Student: How does an antibody grip a site that mixes exposed hydrophobic strands with helices carrying charged and polar side chains? The target is the bacterial ATP-dependent helicase HrpB, or part of it: MPSGSRVRVDYADPAAPVLAVKLQETFGWADAPRVAGGRVPVLLHLLSPAGRPVAVTADLASFWRTGYPQVRAELRGRYPRHPWPEDPTTAEPTRRAAPRRR

The starting binder is an Fv, numbered sequentially along each chain: VH: QVQLVESGGGLVKPGGSLRLSCAASGFTFSDDAMTWIRQAPGQGLEWVSYIGFDGSNTYYADSVKGRFTISRDNAKNSLFLQMNSLRVEDTAVYYCARSLMIGVFDVWGQGTTVTVSS VL: DIQMTQSPSSLSASVGDRVTITCRASQSISNQLNWYQQKPGKAPKLLIYAASYLQSGVPSRFSGSGSGTDFTLTISSLQPEDFATYYCQQFYNYTDLTFGQGTRLEIK

In silico complex, binder last:
């Protein structure tokens, strides 16, 4: 995936690879990326816009259904300039606040 | 250095009320969601309630819904649990806990004991 | 409501033994499971999150495995300080968290 080329997977435990990524950079993803030819799913440490951990999952599809609504409700108040789509699976990825109009 | 300290436990009769407090220090309290978890004497752990970091989202276990209210004061680094209509089965040690990530509890207080008996 | 069942309820083992504790979920929870240690009179301590990820500061003799419904906590070489009760906890349902009933580990 294009976004995966800019972010390094942590293989400190090669049976349990980890990717720390801002949540908005995962918009449009249906599932977590996999390594080892698709056999090993990557554990996602999902981060706030400020880079703080908010969730952990290896099952992104389930997270979109069961966890993201709660995360969205909590974070959009603190980060109102960032996009928080109701359906993140069809949204464009982003790491930054939306530009202000000039 | 990260520390959570609960208080406000005690002995109360059924139908009574108590307010638990949890004082936080050593971290930016307003950045983290908080949770109450309880443990009845000789029993396991039971999740009680959750509050999001700005206080706007709360969730309760069915066993306490309608009787307990979780709240926080971020200016005072404090978490609260208002417990009303107490029952004997609410007897437990009550812990406050910080979320490392949603559903993952990395820092716990030492607990405060609530005893409900006639 | 996701029910978590631990096995065994208690066990005794000797220093140096390999100890295995299991946790079974009533439905698939992917890898959304944590393990906690609680010593008598103390608060629980996070050992492992997301089935297999060791929390910072936890000795490497602790490990976790499993996904789906069946999970295992292993202590590779039991130490005297490992006498405790161990709890699994699911976070697949982020608004209805449940714990296993606990496994009490006694040192012979």
């Amino acid at each position: 995936m294009p976004s995966g080329s800019r972010v390094r997977v942590d293989y400190a435990d090669p049976a349990a690879p980890v990717l720390a990524v801002k949540l908005q950079e995962t918009f449009g993803w249906a599932d977590a990326p996999r390594v080892a030819g698709g056999r090993v799913p990557v554990l996602l440490h999902l981060l706030s816009p400020a880079g703080r951990p908010v969730a952990v999952t290896a099952d992104l599809a389930s997270f979109w259904r069961t966890g993201y609504p709660q995360v969205r409700a909590e974070l959009r108040g603190r980060y109102p300039r960032h996009p928080w789509p109701e359906d993140p699976t069809t949204a464009e990825p982003t790491r930054r606040a939306a530009p202000r109009r000039r | 250095q990260v520390q959570l300290v609960e208080s406000g436990g005690g002995l109360v009769k059924p139908g009574g009320s108590l307010r638990l407090s949890c004082a936080a220090s050593g971290f930016t309290f307003s950045d983290d969601a908080m949770t109450w978890i309880r443990q009845a004497p000789g029993q396991g752990l039971e999740w009680v309630s959750y509050i999001g970091f700005d206080g706007s989202n709360t969730y309760y276990a069915d066993s306490v819904k309608g009787r307990f209210t979780i709240s926080r004061d971020n200016a005072k680094n404090s978490l609260f649990l208002q417990m009303n209509s107490l029952r004997v089965e609410d007897t437990a040690v009550y812990y406050c806990a910080r979320s490392l990530m949603i559903g993952v509890f990395d820092v716990w207080g030492q607990g405060t004991t609530v005893t409900v008996s006639s | 409501d996701i029910q978590m069942t631990q096995s065994p309820s208690s066990l005794s083992a000797s220093v140096g033994d390999r100890v295995t504790i299991t946790c079974r979920a009533s439905q698939s929870i992917s890898n959304q499971l944590n393990w906690y240690q609680q010593k008598p009179g103390k608060a629980p301590k996070l050992l492992i999150y997301a089935a297999s990820y060791l929390q910072s500061g936890v000795p490497s003799r602790f490990s976790g495995s499993g996904s789906g419904t069946d999970f295992t906590l292993t202590i590779s070489s039991l130490q005297p300080e490992d006498f405790a009760t161990y709890y699994c906890q699911q976070f697949y349902n982020y608004t209805d968290l449940t714990f296993g009933q606990g496994t009490r580990l006694e040192i012979k």

Tutor: It has to cover nonpolar surface while finding partners for any polar groups it buries. All structures and outcomes here are computed, with no experimental confirmation.

Student: The first step makes VL Ala50Arg and Ser52Ala in CDR-L2. Ala50 rests against target Leu43, and Ser52 grazes target Ala16. What's the predicted binding outcome?

Tutor: A large reduction, with no reliable pose, so the starting design stays. A long, charged arginine probably suits the space beside Leu43 poorly, though the two mutations aren't separated.

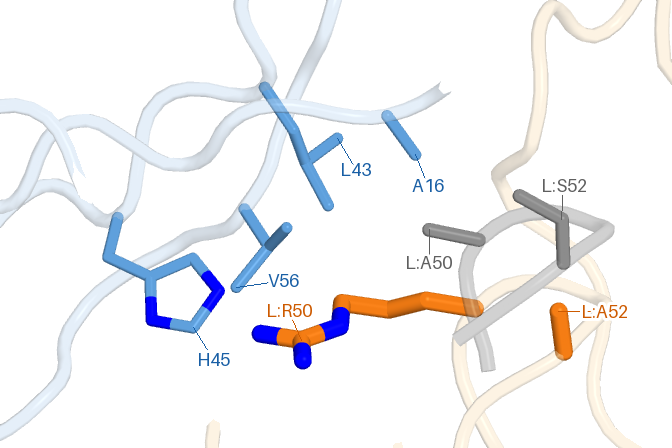
VL Ala50Arg and Ser52Ala near target Ala16 and Leu43, with old side chains gray, new ones orange and target residues blue. Throughout, dashed lines are the polar contacts of just the one model drawn; the text counts only contacts that most of the models share.

Student: Next come VH Met101Val and VL Tyr94His. Met101, in CDR-H3, covers target Pro53 through Val56. Tyr94, in CDR-L3, hydrogen-bonds to the target's Val56 backbone and contacts Phe63, Thr66 and Gly67. Tell me plainly whether these help or harm predicted binding.

Tutor: Neither, really, so neither is kept. Valine covers the same stretch, while histidine retains Phe63 and Gly67 but loses the hydrogen bond, suggesting that bond is dispensable.

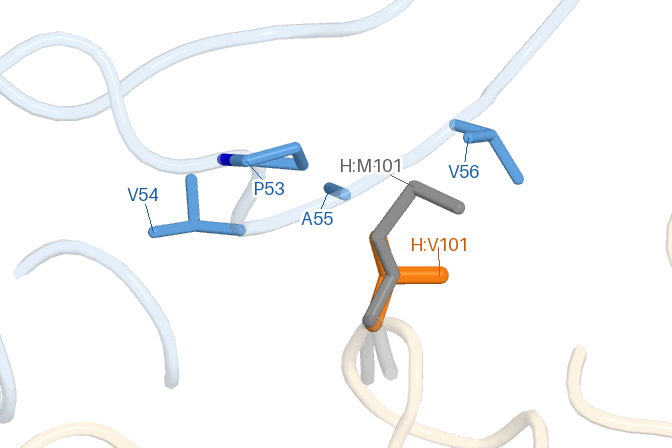
VH Met101Val beside target Pro53 through Val56.

Student: Now VL Asn31Thr, Gln32Asp and Tyr94Gly, removing that same tyrosine. Asn31 skims target Leu43 and Ala58; Gln32 bonds to the Val56 backbone and contacts Thr57. Is predicted binding better, or not?

Tutor: Better, yes, and all three carry forward. The new residues hardly reach the target, but VH Asn57 gains a hydrogen bond to the target's Ala73 backbone. Removing bulk may let the binder settle differently; the local contacts don't explain the gain.

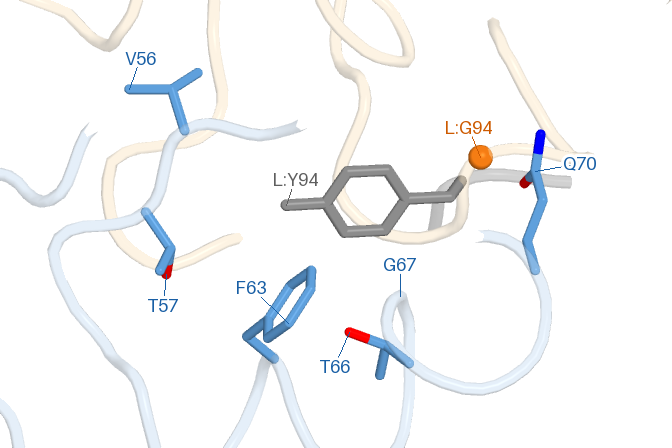
VL Tyr94Gly near target Val56, Phe63, Thr66 and Gly67.

Student: Take VH Asn57Asp with VL Tyr49Phe. Asn57, in CDR-H2, makes that bond and lies against target Glu74; framework Tyr49 contacts target His45. Is the predicted effect on affinity enhancing, neutral or detrimental?

Tutor: Strongly detrimental, and no dependable pose emerges. Aspartate lacks asparagine's hydrogen-bond donor and may repel Glu74, while phenylalanine removes a hydroxyl near His45. Either could be responsible.

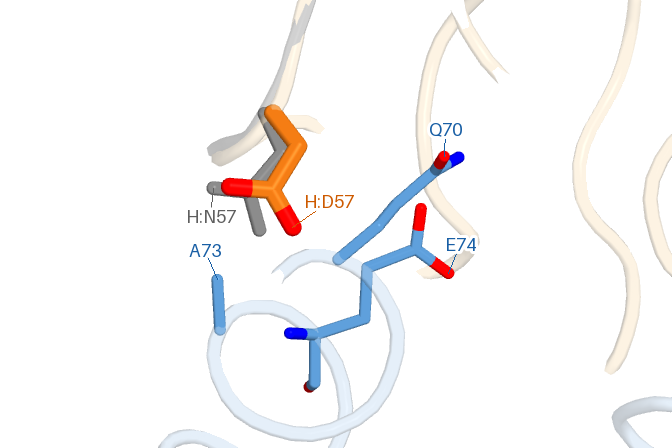
VH Asn57Asp, laid onto the earlier design's pose, near target Ala73 and Glu74.

Student: In VH, Gly52 of CDR-H2 only brushes target Glu74, and Met101 covers Pro53 through Val56. If Gly52Ser and Met101Phe were the only differences from the best design so far, would predicted binding remain the same?

Tutor: No, it would increase, so both are kept. Serine sits against Glu74, and the phenylalanine ring covers the old stretch plus target His45. VL Ser30 also gains a hydrogen bond to target Asp59. Fuller packing at both positions plausibly contributes.

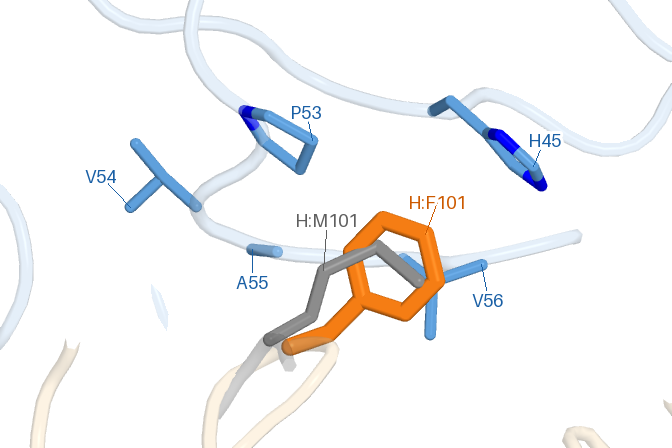
VH Met101Phe against target His45 and Pro53 through Val56.

Student: Then VH Asn57His and Leu100Lys, with VL Tyr53His. Asn57 now contacts target Glu74, Leu100 grazes Pro53, and Tyr53 lies on Ala16, Val18 and Leu43. What's the predicted outcome?

Tutor: An improvement, and all three join the best design so far. VH His57 bonds to the Ala73 backbone and packs against Ala73 and Glu74. Lys100 remains peripheral, and VL His53 gives up Val18. A neutral donor ring beside the helix is an attractive explanation, but the credit is shared.

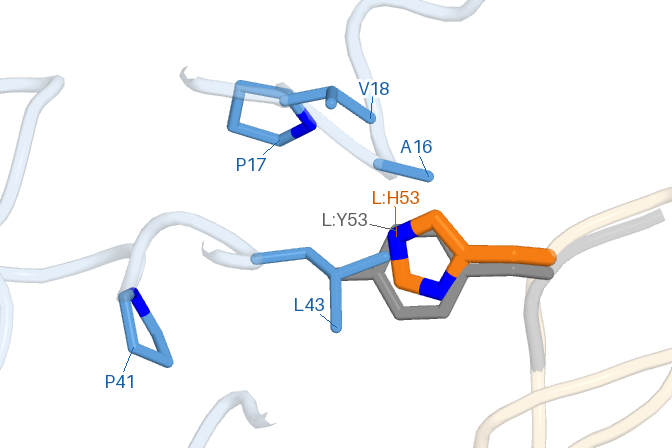
VL Tyr53His near target Ala16, Val18 and Leu43.

Student: Consider VH His57Val and Lys100Glu, with VL His53Tyr. His57 holds target Ala73 and Glu74, Lys100 skims Pro53 and Val54, and His53 contacts Ala16 and Leu43. Do they help or harm in the prediction?

Tutor: They harm, and are dropped. Tyrosine regains Val18 and glutamate contacts Pro53, but valine's side chain cannot bond to Ala73, and VH Phe101 loses target Val54. Those losses may outweigh the gains.

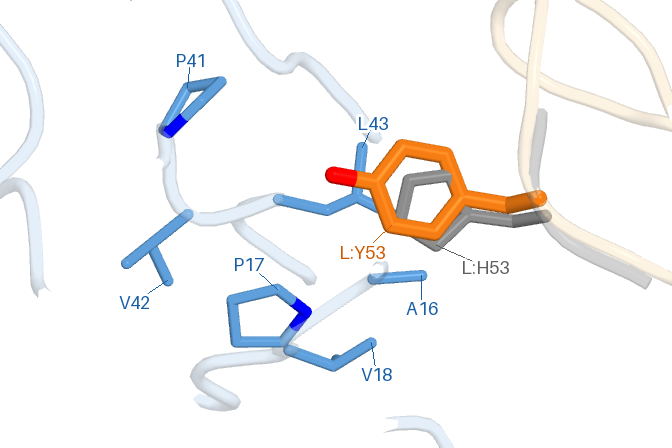
VL His53Tyr near target Ala16, Val18 and Leu43.

Student: What about VH Tyr50Phe with VL His53Tyr and Thr95Asp? Tyr50 hydrogen-bonds to target Glu74, His53 sits on Ala16 and Leu43, and Thr95 touches Gln70. Is binding expected to be better?

Tutor: No, much worse. Tyr53 reaches Val18 again, but Phe50 and Asp95 make only glancing contact. VH Tyr59 picks up a bond to Glu74, apparently without compensating. Removing the Tyr50 hydroxyl is a likely cost, since a covered carboxylate needs donors.

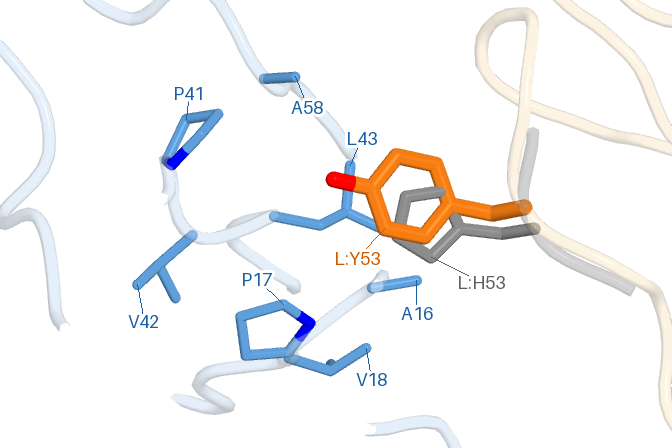
VL His53Tyr with target Ala16, Val18, Leu43 and Ala58.

Student: This step makes VH Ser56Asn and Phe101Gly, plus VL Gly94Trp. Ser56 grazes target Glu74, Phe101 covers His45 and Pro53 through Val56, and Gly94 grazes Gln70. How would you classify the predicted effect?

Tutor: Detrimental. Trp94 reaches target Ala55, Phe63, Gly67, Gln70 and Val71, but Gly101 leaves the strand largely uncovered, and Asn56 makes no lasting contact. Bulk added elsewhere doesn't seem to replace the CDR-H3 ring.

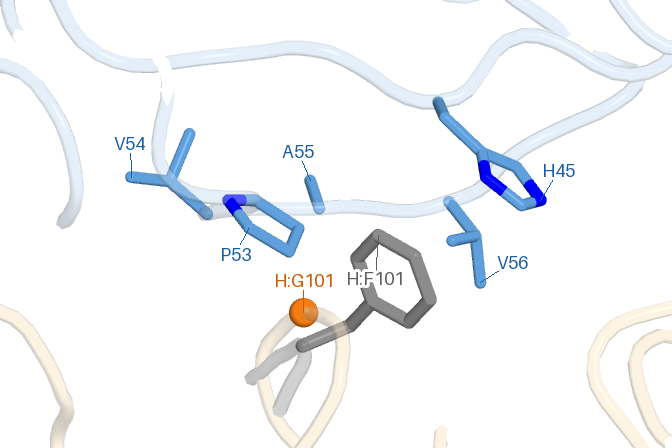
VH Phe101Gly beside target His45 and Pro53 through Val56.

Student: In CDR-L3, Tyr92 rests on target Thr66 and Thr95 on Gln70. With only VL Tyr92His and Thr95Ser, would predicted binding remain the same?

Tutor: Yes, about the same, and neither is kept. His92 and Ser95 make backbone-mediated hydrogen bonds with Thr66 and Gln70, while VH His57 loses its bond to Ala73. This edge seems tolerant of similar polar residues.

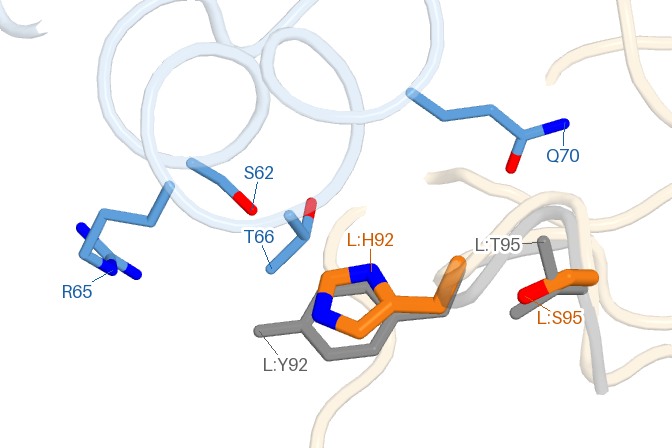
VL Tyr92His and Thr95Ser near target Thr66 and Gln70.

Student: Now VH Ser52Pro and Ile102Thr, with VL Tyr49Phe. Ser52 contacts target Glu74. Ile102 pairs backbones with Val54 and touches Gln70. Tyr49 bonds to His45 and packs on Leu43 and Val56. What's the modelled outcome?

Tutor: A large reduction. Pro52 still contacts Glu74, and Thr102 keeps the backbone pairing and adds a bond to Val54, though it loses Gln70. Phe49 pulls away from all three partners, suggesting the hydroxyl holds that ring in place. Proline may also strain CDR-H2.

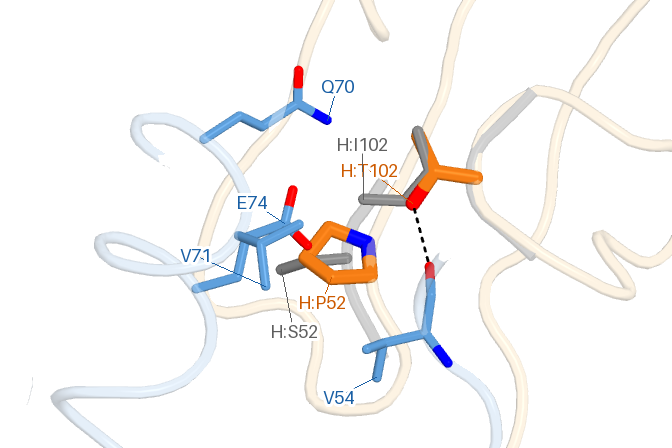
VH Ile102Thr and Ser52Pro near target Val54, Gln70 and Glu74.

Student: Take VH Ser52Lys and VL Gly94Thr, where serine lies against target Glu74 and glycine skims Gln70. Do they help or harm predicted binding?

Tutor: They harm it greatly. Lysine contacts Glu74 without forming a salt bridge, and threonine gains nothing. VH His57 and Ile102 lose packing on target Ala73 and Gln70, so crowding is plausible. An opposite charge nearby doesn't guarantee an ion pair.

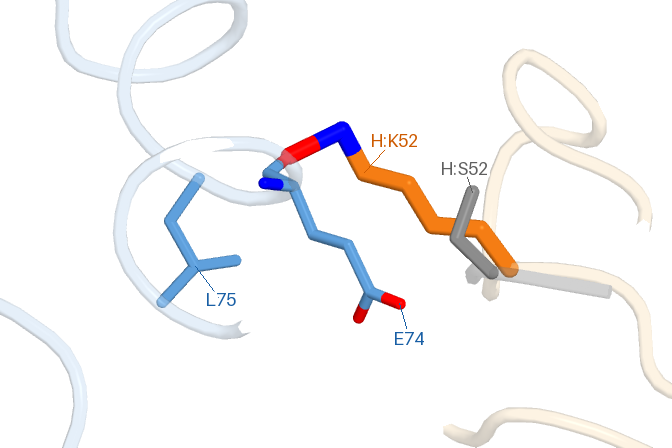
VH Ser52Lys near target Glu74 and Leu75.

Student: And VH Ser52Tyr with VL His53Phe? Again, Ser52 contacts target Glu74, and His53 contacts Ala16 and Leu43. Is predicted binding better?

Tutor: No, far worse. Tyr52 bonds to the target's Gln70 backbone and Phe53 adds Ala58, but VH Tyr50 loses both its bond and its packing with Glu74. The larger residue at VH 52 may displace a more valuable interaction.

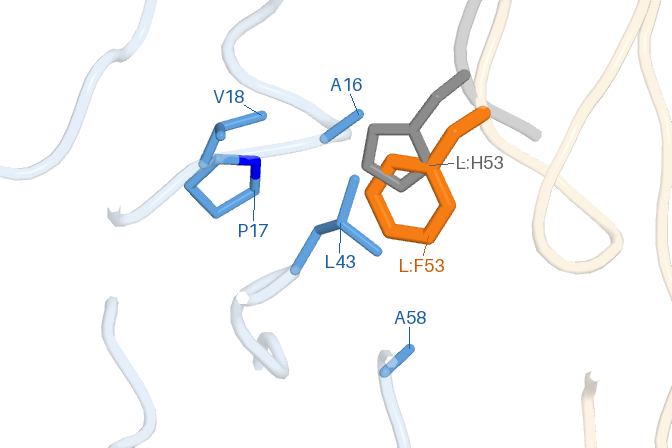
VL His53Phe near target Ala16, Leu43 and Ala58.

Student: Next are VH Tyr59Phe and VL His53Leu and Gly94Phe. Tyr59 grazes target Gln70 and Glu74, His53 touches Ala16 and Leu43, and Gly94 grazes Gln70. Enhancing, neutral or detrimental, as predicted?

Tutor: Strongly detrimental. Both phenylalanines settle against Gln70, and leucine trades Ala16 for Val18. Meanwhile VH Tyr50 loses packing on Glu74, and His57 its bond to Ala73. The added nonpolar bulk may disturb the fit along the helix.

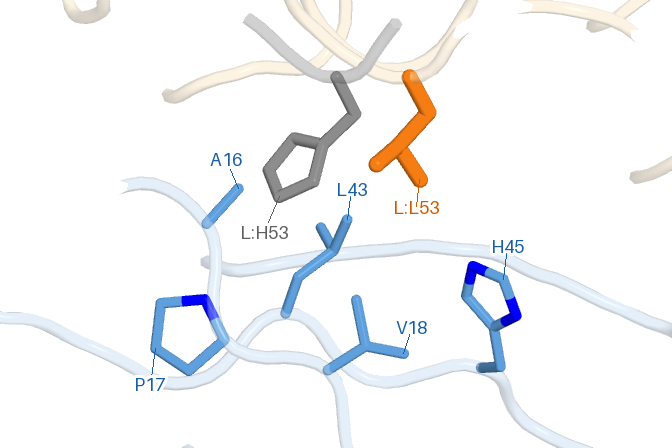
VL His53Leu near target Ala16, Val18 and Leu43.

Student: VH Asp54 and Val104 lightly touch target Arg78 and Val56, respectively, while VL Tyr49 holds His45, Leu43 and Val56. With VH Asp54Glu and Val104Phe plus VL Tyr49Phe, would predicted binding remain the same?

Tutor: No, it would fall sharply. Glu54 stays marginal. Phe104 reaches Val56, but VL Phe91 loses it, and Phe49 retains only Leu43. The rings may compete for space. Every step containing Tyr49Phe so far fares badly, although it never appears alone.

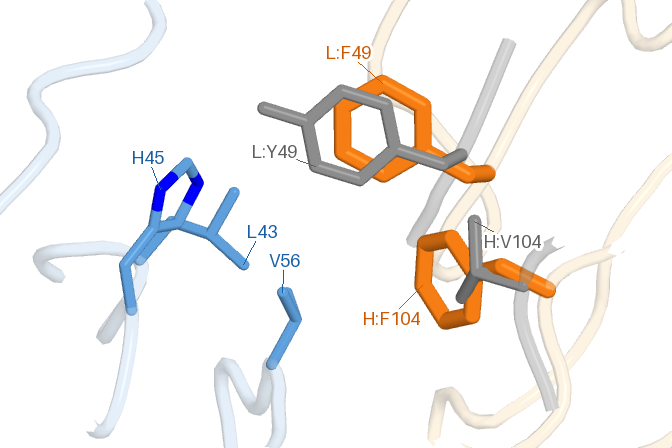
VL Tyr49Phe and VH Val104Phe near target Leu43, His45 and Val56.

Student: Consider VH Phe53Tyr, Phe101Ser and Ile102Pro. Phe53 rests on target Leu75 and Arg78, Phe101 spans His45 and Pro53 through Val56, and Ile102 pairs backbones with Val54. What's the predicted outcome?

Tutor: A large reduction. Tyr53 keeps its partners, but Ser101 covers only Val54 and Ala55. Proline has no backbone NH to donate, and the Val54 pairing disappears. CDR-H3 probably suffers from losing both kinds of grip.

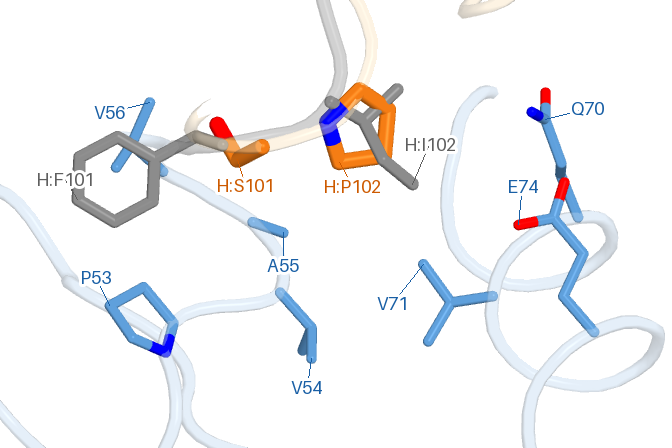
VH Phe101Ser and Ile102Pro beside target Pro53 through Val56.

Student: What about VH Tyr50Phe and Ser52Gly? Both old residues contact target Glu74, the tyrosine through a hydrogen bond. Do they help or harm predicted binding?

Tutor: They harm. Phe50 loses Glu74 and Gly52 hardly reaches it. VH Phe53 gains contact there, seemingly too little to compensate. This again suggests that Glu74 favors hydroxyl-bearing neighbors.

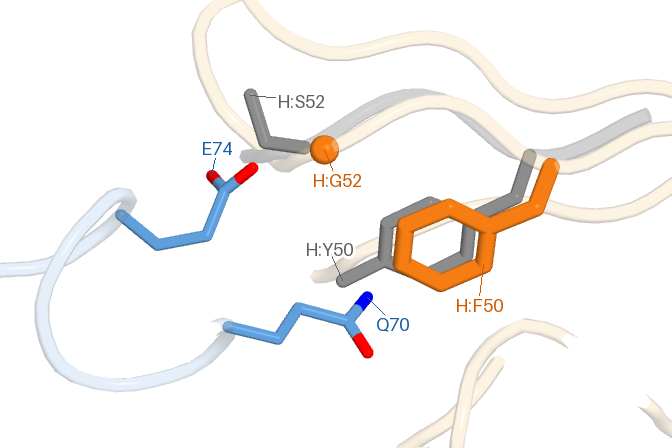
VH Tyr50Phe and Ser52Gly near target Gln70 and Glu74.

Student: Take VH Phe53Tyr with Phe101Leu. Phe53 contacts target Leu75 and Arg78; Phe101 covers His45 and Pro53 through Val56. Is predicted binding better?

Tutor: No, it's worse. Tyr53 keeps its contacts, and leucine covers the strand but misses His45. VL Tyr49 also loses Val56. The ring's reach at 101 probably matters, though the added hydroxyl at 53 can't be excluded.

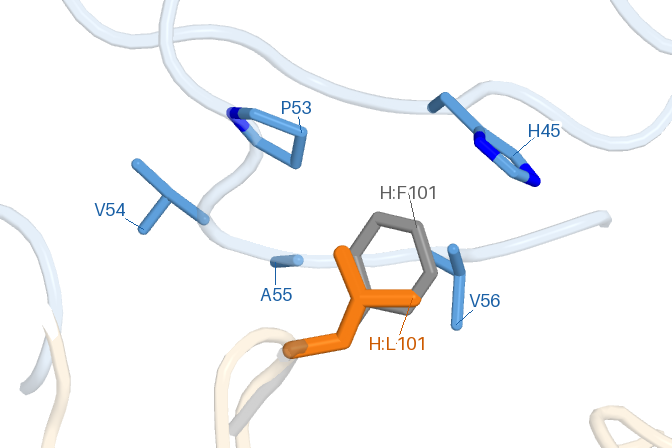
VH Phe101Leu near target His45 and Pro53 through Val56.

Student: Which design is best overall?

Tutor: The one from step six, predicted to bind far better than the start, with a confidently modelled interface. It carries VH Gly52Ser, Asn57His, Leu100Lys and Met101Phe, and VL Asn31Thr, Gln32Asp, Tyr53His and Tyr94Gly: VH: QVQLVESGGGLVKPGGSLRLSCAASGFTFSDDAMTWIRQAPGQGLEWVSYISFDGSHTYYADSVKGRFTISRDNAKNSLFLQMNSLRVEDTAVYYCARSKFIGVFDVWGQGTTVTVSS VL: DIQMTQSPSSLSASVGDRVTITCRASQSISTDLNWYQQKPGKAPKLLIYAASHLQSGVPSRFSGSGSGTDFTLTISSLQPEDFATYYCQQFYNGTDLTFGQGTRLEIK

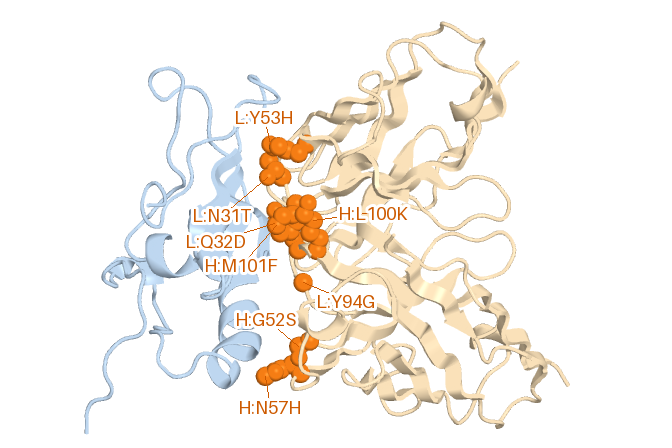
The final complex, with the target pale blue, the binder pale orange and side chains changed from the start as orange spheres.

Student: So what does this target want from a binder?

Tutor: The predictions favor gripping two regions together, though every step mixes mutations, so individual preferences are inferred. On the strands, they favor an aromatic ring at VH 101 spanning target His45 and Pro53 through Val56, with VH Ile102 pairing backbones with Val54. Alongside, VL Tyr49 offers a hydroxyl to His45, Ala50 and His53 fit against Leu43, and Phe91 covers Val56.

On the helix, they favor neutral polar side chains around target Ala73 and Glu74: VH Tyr50, a small Ser52 and His57. VH Phe53 covers target Leu75 and Arg78, VH Asp31 pairs with target Arg52, and VL 94 does best as glycine.

They disfavor removing the hydroxyl from VH Tyr50 or VL Tyr49, shrinking VH 101, or placing proline at VH 52 or 102. Bulk at VH 52, arginine at VL 50 and aspartate at VH 57 also look costly. Extra contacts seem to help little when they loosen either grip.